The target is a KaiB domain-containing protein from Hyphomicrobiales.

Target sequence: MSPSLDMNATGARCRLELYVAGDTLNSRRAAQNLKRLMEDLIEPVTVTTVDVLKEPKLAFEQGIFVTPSLIARDGERMSLVIGDLSDQELVVRSLEPLGLIANRRP

Starting binder: MLRERLAIALEIFDSAEDPDDKIDAFSEAVEAYYGEIGDNSSIFVSDAIRAMEFDEDQFIYAYIMLKLLARELQ

The predicted pose of the binder on its target:
């Protein structure tokens, strides 16, 4: 059994990267909302969380100026969701073009 | 032009006492950057920054980001 299967894409097409600043109420809320979002996905994904205070250059290179933020990536395609993921309509609009979540109604 | 706007924003951010002035300076710098690279995201990001309640860690990150923006555009 591989000790670190969840560190890389294991047959998953898309990657979700959650960017947070430290371990604050905002960071925890975003993580909880991400768990809820995972229940609605129609494609397998790999998930990573980045603390921007520990890796500021990485966050800068990815265009993350504000936290919490989520990047959904499918190769060269990417979508940025700003905020703690509590706005479900925003999440659907942002992830639907990547085929990660089904459009329920307009 | 972009270099000057970023240097001004960094100076304002560093010297301001009012948190709202720090947030405004950061938002202005991000807006200027997105405008230079032609990215339509500038309005959404700027509005999101202004609407957020920054905690202490988010202010630290904003300062780091401002310094990185100012240096990368030399």
């Amino acid at each position: 059994m591989s000790p670190s299967l969840d560190m890389n894409a294991t047959g998953a097409r898309c990657r979700l990267e959650l960017y947070v600043a430290g371990d604050t109420l905002n960071s925890r809320r975003a993580a909880q909302n991400l768990k809820r979002l995972m229940e609605d996905l129609i494609e397998p994904v790999t998930v990573t969380t980045v603390d921007v205070l520990k890796e500021p250059k990485l966050a800068f290179e990815q265009g993350i100026f504000v936290t919490p933020s989520l990047i959904a990536r499918d190769g060269e395609r990417m979508s940025l969701v700003i905020g703690d993921l509590s706005d479900q309509e925003l999440v659907v609009r942002s992830l639907e073009p990547l085929g990660l979540i089904a459009n329920r109604r307009p | 032009m972009l270099r000057e706007r970023l240097a001004i924003a960094l100076e304002i951010f560093d010297s301001a006492e009012d948190p709202d002035d720090k947030i405004d300076a950061f938002s202005e710098a991000v807006e200027a950057y997105y405008g230079e690279i032609g990215d339509n995201s500038s309005i959404f990001v700027s509005d999101a920054i202004r609407a957020m309640e920054f905690d202490e860690d988010q202010f630290i990150y904003a300062y780091i980001m401002l310094k990185l923006l100012a240096r990368e555009l030399q």

All structures here, and all verdicts on whether binding rises, falls or holds, are computed rather than measured.

## Candidate 1

Taken together, I43->D, Y61->F, M65->Q and L69->I appear in the predictions to disfavor binding strongly. No reliable pose emerges. In the reference, here the starting binder, I43 in helix 3 makes no steady contact. In helix 4, Y61 lies against target V52, A59, I64, F65 and T67 and hydrogen-bonds to the target's I64 backbone, while M65 and L69 cover target F60 and F65. Losing a hydroxyl and putting an amide against aromatic rings could both be costly, but the effects cannot be separated.

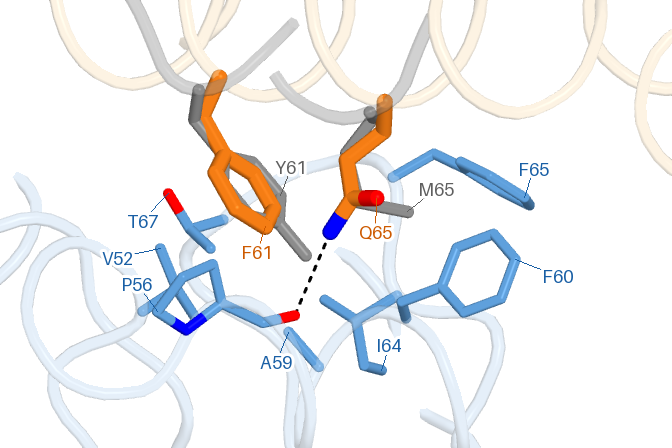
Y61->F and M65->Q near target V52, F60, I64 and F65, with old side chains gray, new ones orange and target residues blue. These views use one predicted model apiece and draw its polar contacts as dashes; the text goes by what most predictions agree on, which may be fewer bonds.

## Candidate 2

If Y61->E is made, predicted binding is likely to be comparable. The pose shifts, and the glutamate trades tyrosine's broad packing for hydrogen bonds to target T24 and T67. Binder A48 and D57 lose contacts, while F26, Y34 and M65 gain some. These exchanges may roughly cancel, and the reference stands.

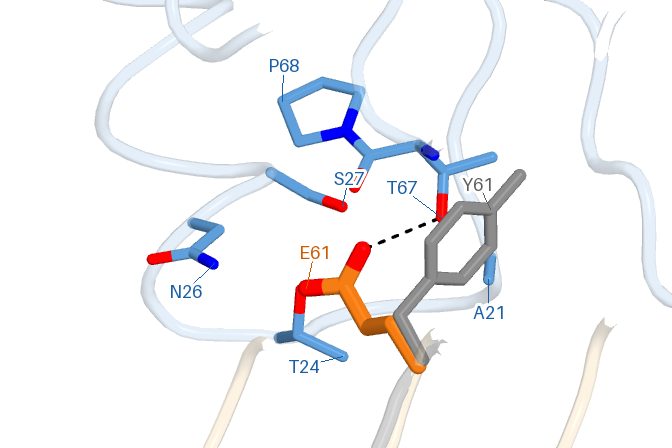
Y61->E near target T24 and T67, with the old binder laid onto the new pose.

## Candidate 3

D55->Y with Y61->W versus the reference: much weaker predicted binding. The model finds no trustworthy pose. Loop residue D55 only grazes target T24 and N26, whereas Y61 is closely surrounded. Tryptophan may be too bulky there, though the loop replacement could also be responsible.

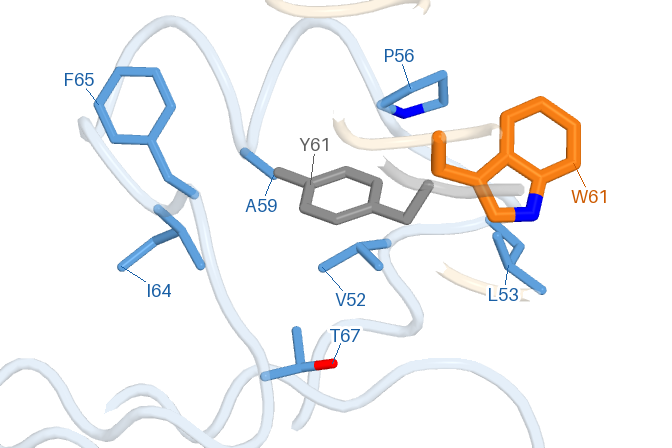
Y61->W near target V52, A59, I64 and F65, with the variant laid onto the earlier pose.

## Candidate 4

Y33->W, V45->T, L68->K and L69->D together seem to diminish predicted affinity sharply. Again the pose is unresolved. In the reference, Y33 in helix 2 rests on target F65, V45 in helix 3 brushes target I82, and both helix 4 leucines cover target F60, with L69 also reaching F65. Charges suit these rings less well than leucines do, which is a plausible but untested cause.

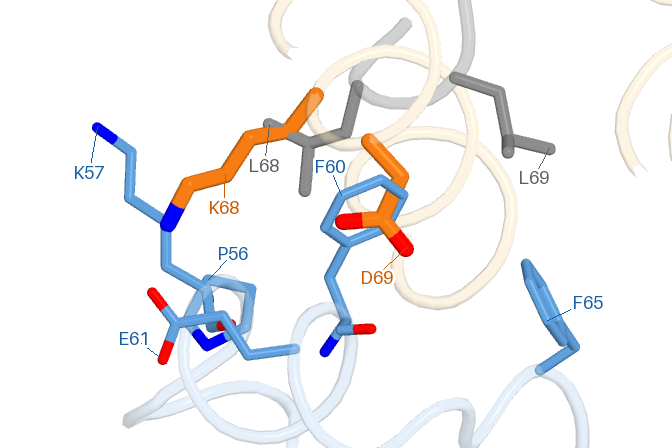
L69->D and L68->K near target F60 and F65, with the variant laid onto the earlier pose.

## Candidate 5

Bottom line on F26->Y: improved predicted binding. This helix 2 ring keeps its packing on target F65 and now also hydrogen-bonds to that residue's backbone. The hydroxyl probably helps by adding a polar anchor without sacrificing the aromatic contact. This candidate becomes the reference.

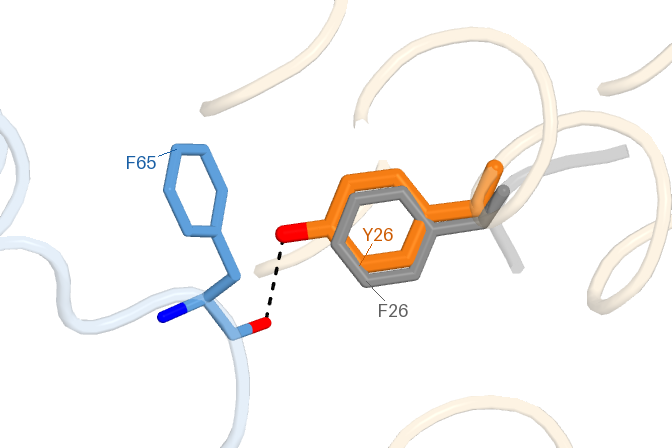
F26->Y beside target F65.

## Candidate 6

As a group, F54->W, D55->H, Y61->I and E72->N appear to favor binding in the model. Isoleucine 61 keeps target V52, L53 and T67 and adds A21, giving up A59, I64, F65 and the backbone hydrogen bond. A branched aliphatic side chain plausibly suits this nonpolar patch.

In the loop, position 54 stays free of steady contacts, and H55 loses the hydrogen bond that aspartate makes to target N26. In helix 4, N72 settles on target F60, where glutamate only skims target K57. Binder D57 also gains a hydrogen bond to target T24. No replacement can be credited alone, and all four carry forward.

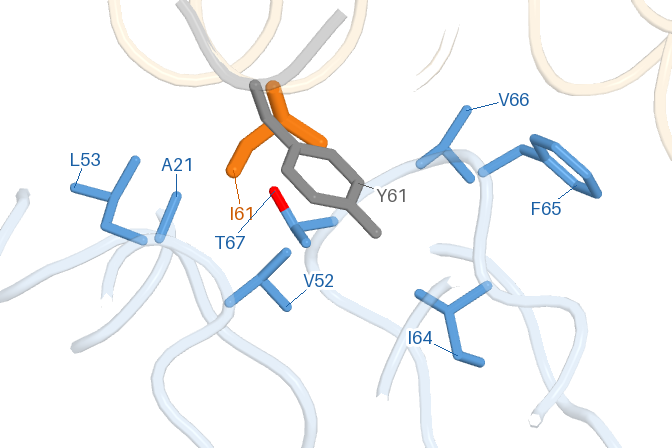
Y61->I among target A21, V52, L53 and T67.

## Candidate 7

If V45->E, I64->M, M65->F and L69->N are made, binding is expected to be far poorer. Binder position 64 in helix 4 extends its reach from target P56 to L53 and F60, but the others retreat. E45 leaves target I82, the phenylalanine at 65 retains only F60 out of target P56, F60 and F65, and N69 scarcely reaches F60. With neither 65 nor 69 covering target F65, lost hydrophobic packing is a likely cause.

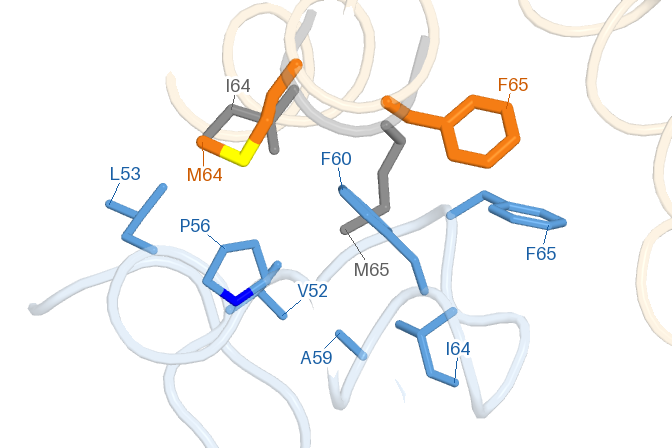
M65->F and I64->M near target L53, P56, F60 and F65.

## Candidate 8

D57->N with N72->Q versus the reference: stronger predicted binding. In helix 4, residue 57 swaps its hydrogen bond to target T24 for one to the A21 backbone and lies against A21 and L53. Unlike a carboxylate, an amide can donate a hydrogen bond and sits more easily beside nonpolar groups, which may explain the gain. Q72 keeps the contact with target F60.

Elsewhere, binder E53 forms a salt bridge with target R29, M52 reaches T67, and Q58 moves its hydrogen bond from the backbone of T67 to the side chain. Binder V45 and I49 lose contacts. The pair shares the credit and enters the reference.

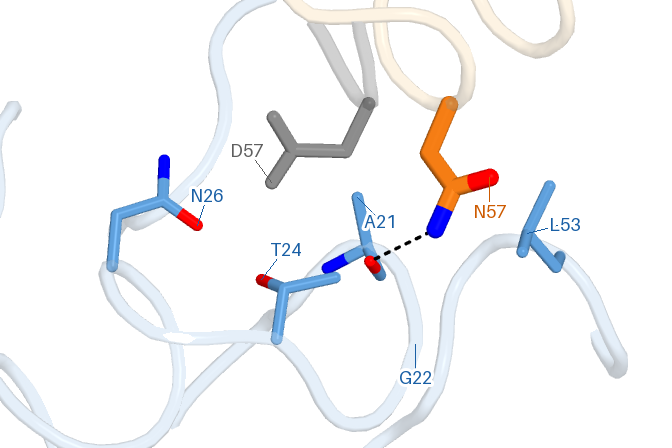
D57->N near target A21, T24 and L53.

## Candidate 9

Q58->D seems to diminish modelled affinity greatly. This helix 4 position still hydrogen-bonds to target T67, but binder M52 loses T67 and M65 loses target A59, while I49 regains V66. A shorter, charged side chain may disturb the surrounding fit, although the contacts do not fully explain so large a drop.

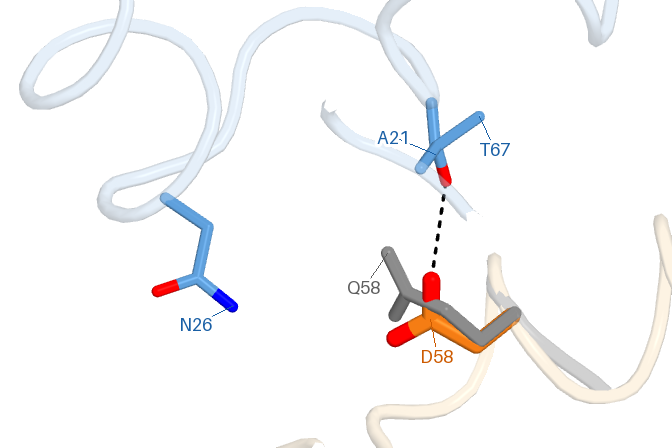
Q58->D near target A21, N26 and T67.

## Candidate 10

Bottom line on E53->D, N57->P, Q58->E and Q74->N: much poorer predicted binding. Loop residue D53 preserves the salt bridge to target R29 and adds a hydrogen bond from its own backbone to N26. Proline 57 cannot donate asparagine's bond to target A21, and E58 bonds to N26 instead of T67. Position 74, at the C-terminus, has no steady contact either way. Giving up both amide anchors may outweigh the new bonds.

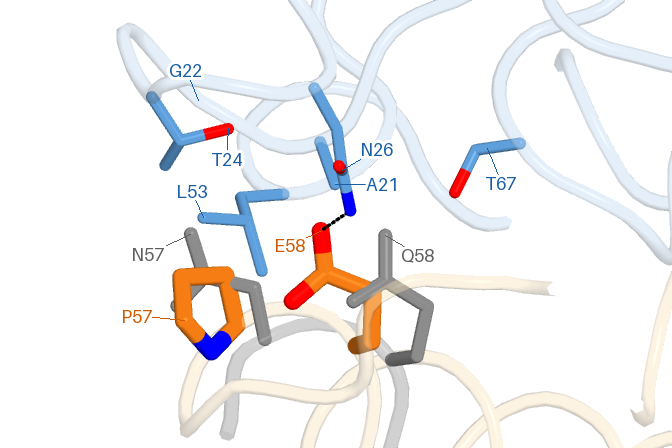
N57->P and Q58->E near target A21, T24, N26 and T67.

## Candidate 11

Taken on its own, M65->Q appears to disfavor computed binding heavily. Methionine spans target P56, A59, F60 and F65, while glutamine keeps only F65, adding a hydrogen bond to its backbone. The pose shifts, breaking the salt bridge from binder E53 and the contact of N57 with target L53. The polar bond seems a poor substitute for broad nonpolar coverage, and this replacement may also account for part of candidate 1's result.

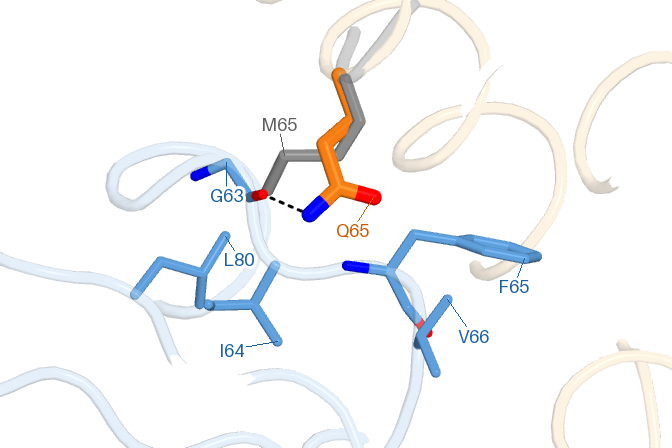
M65->Q near target I64, F65 and V66, with the old binder laid onto the new pose.

## Candidate 12

If I61->F is made, predicted binding is likely to stay about the same. The ring keeps target V52 and exchanges A21 and L53 for A59, F65 and T67. Binder M65 loses target P56 and A59, while L68 picks up P56. Packing seems to be redistributed with no net gain, so isoleucine stays.

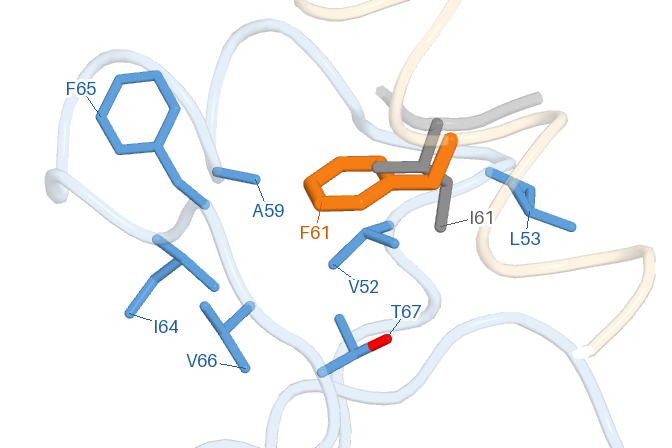
I61->F among target V52, A59, F65 and T67.

## Candidate 13

V45->M with M65->Q versus the reference: far weaker in the prediction. No dependable pose is found. V45 has no steady contact in the reference, whereas M65 covers the patch around target F60 and F65. Since M65->Q is damaging alone, it is the likelier cause.

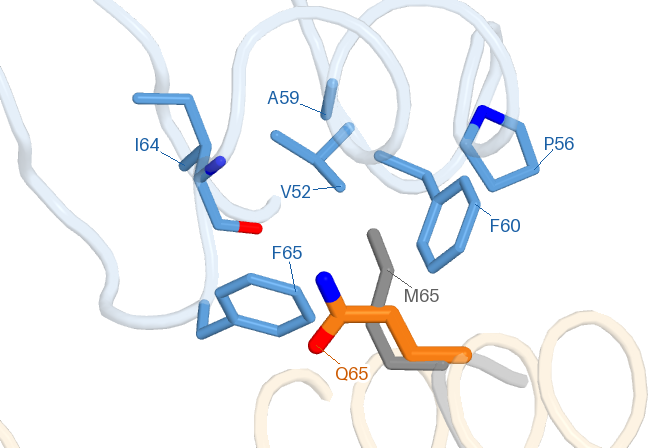
M65->Q near target P56, A59, F60 and F65, with the variant laid onto the earlier pose.

## Candidate 14

Y34->R seems to cut predicted affinity substantially. The helix 2 tyrosine rests against target F65, while arginine makes only glancing contact with G63 and F65. New contacts from binder I49, N57 and L68 do not compensate. A flexible, charged side chain probably cannot match the ring's packing here.

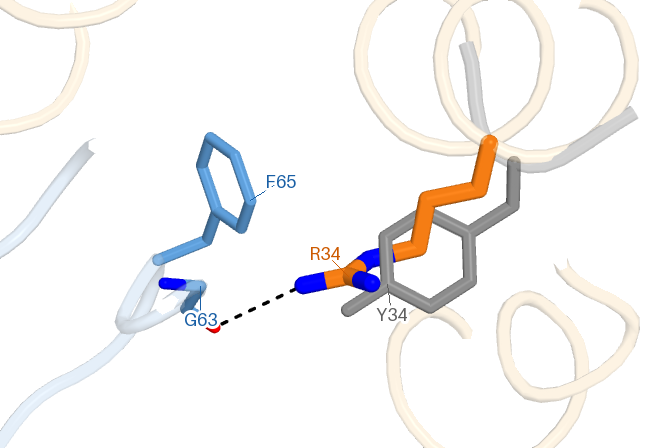
Y34->R near target G63 and F65.

## Candidate 15

Bottom line on F44->W, M52->A, N57->K and Q58->D: far poorer expected binding. W44 in helix 3 makes new contacts with target L80 and I82, and binder H55 bonds to target N26. However, trimming loop residue 52 removes most of its packing on target V66 and T67. Lysine 57 stays near target A21 and L53 without the backbone hydrogen bond, and D58 hardly reaches T67. Q58->D is harmful alone, so the others' effects remain uncertain.

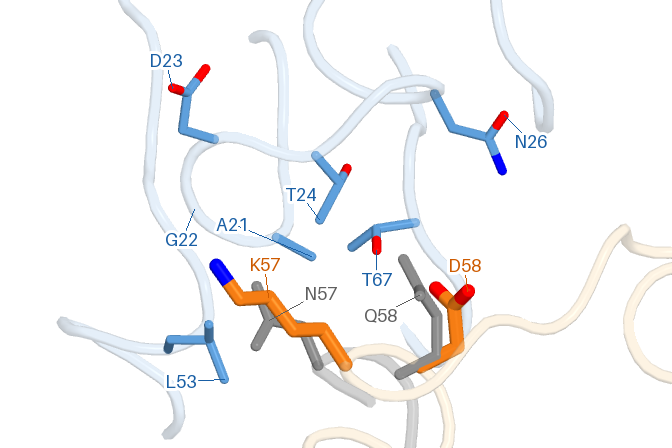
N57->K and Q58->D near target A21, T24, L53 and T67.

## Candidate 16

Together, Q58->D and Q74->N appear to disfavor modelled binding. As in candidate 9, D58 keeps the bond to target T67 while binder M52 and M65 each lose a contact. The drop is smaller here. Binder Y34 gains a hydrogen bond to the target's G63 backbone, but N74 makes no steady contact, so its role is unclear. The reference is unchanged.

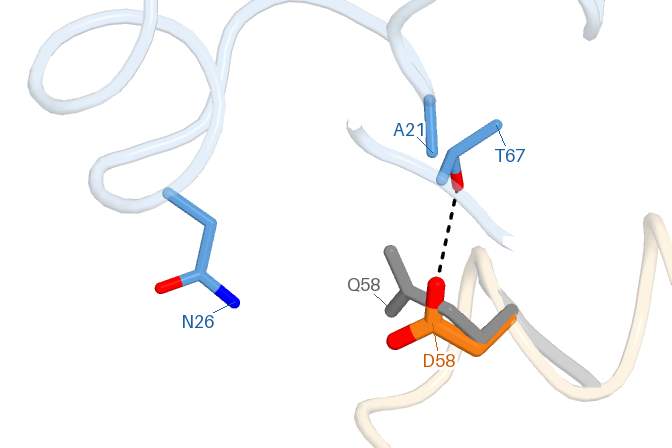
Q58->D beside target A21, N26 and T67.

## What the predictions favor

The best design is candidate 8, with a confidently modelled interface and far better predicted binding than the start. It carries F26->Y, F54->W, D55->H, D57->N, Y61->I and E72->Q.

Its sequence: MLRERLAIALEIFDSAEDPDDKIDAYSEAVEAYYGEIGDNSSIFVSDAIRAMEWHENQFIIAYIMLKLLARQLQ

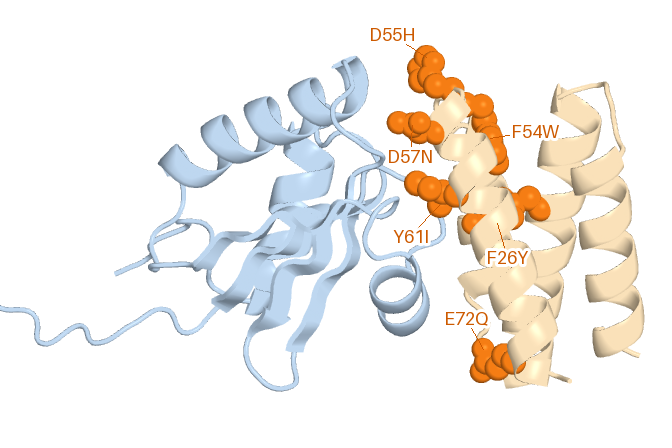
The whole final complex, with the target pale blue, the binder pale orange and side chains that differ from the start as orange spheres.

Above all, the predictions favor hydrophobic cover for target F60 and F65. Binder Y26, V30 and Y34 meet F65 from helix 2, with Y26 also bonding to its backbone. From helix 4, M65 and L69 touch both rings, while L68 and Q72 lie on F60. Binder I64 covers target P56, M52 covers V66 and T67, and A48 meets I82.

Position 61 is more tolerant. Isoleucine and phenylalanine perform alike near target V52, and glutamate matches tyrosine in a shifted pose. Nearby, the favored polar contacts are neutral amides, N57 to the target's A21 backbone and Q58 to T67, along with the salt bridge from binder E53 to target R29.

The clearest replacements to avoid are glutamine at 65, arginine at 34 and aspartate at 58, each predicted to be harmful alone. Polar or charged residues at 68 and 69, tryptophan at 61, and proline or lysine at 57 also look unpromising, though they appear only in combinations.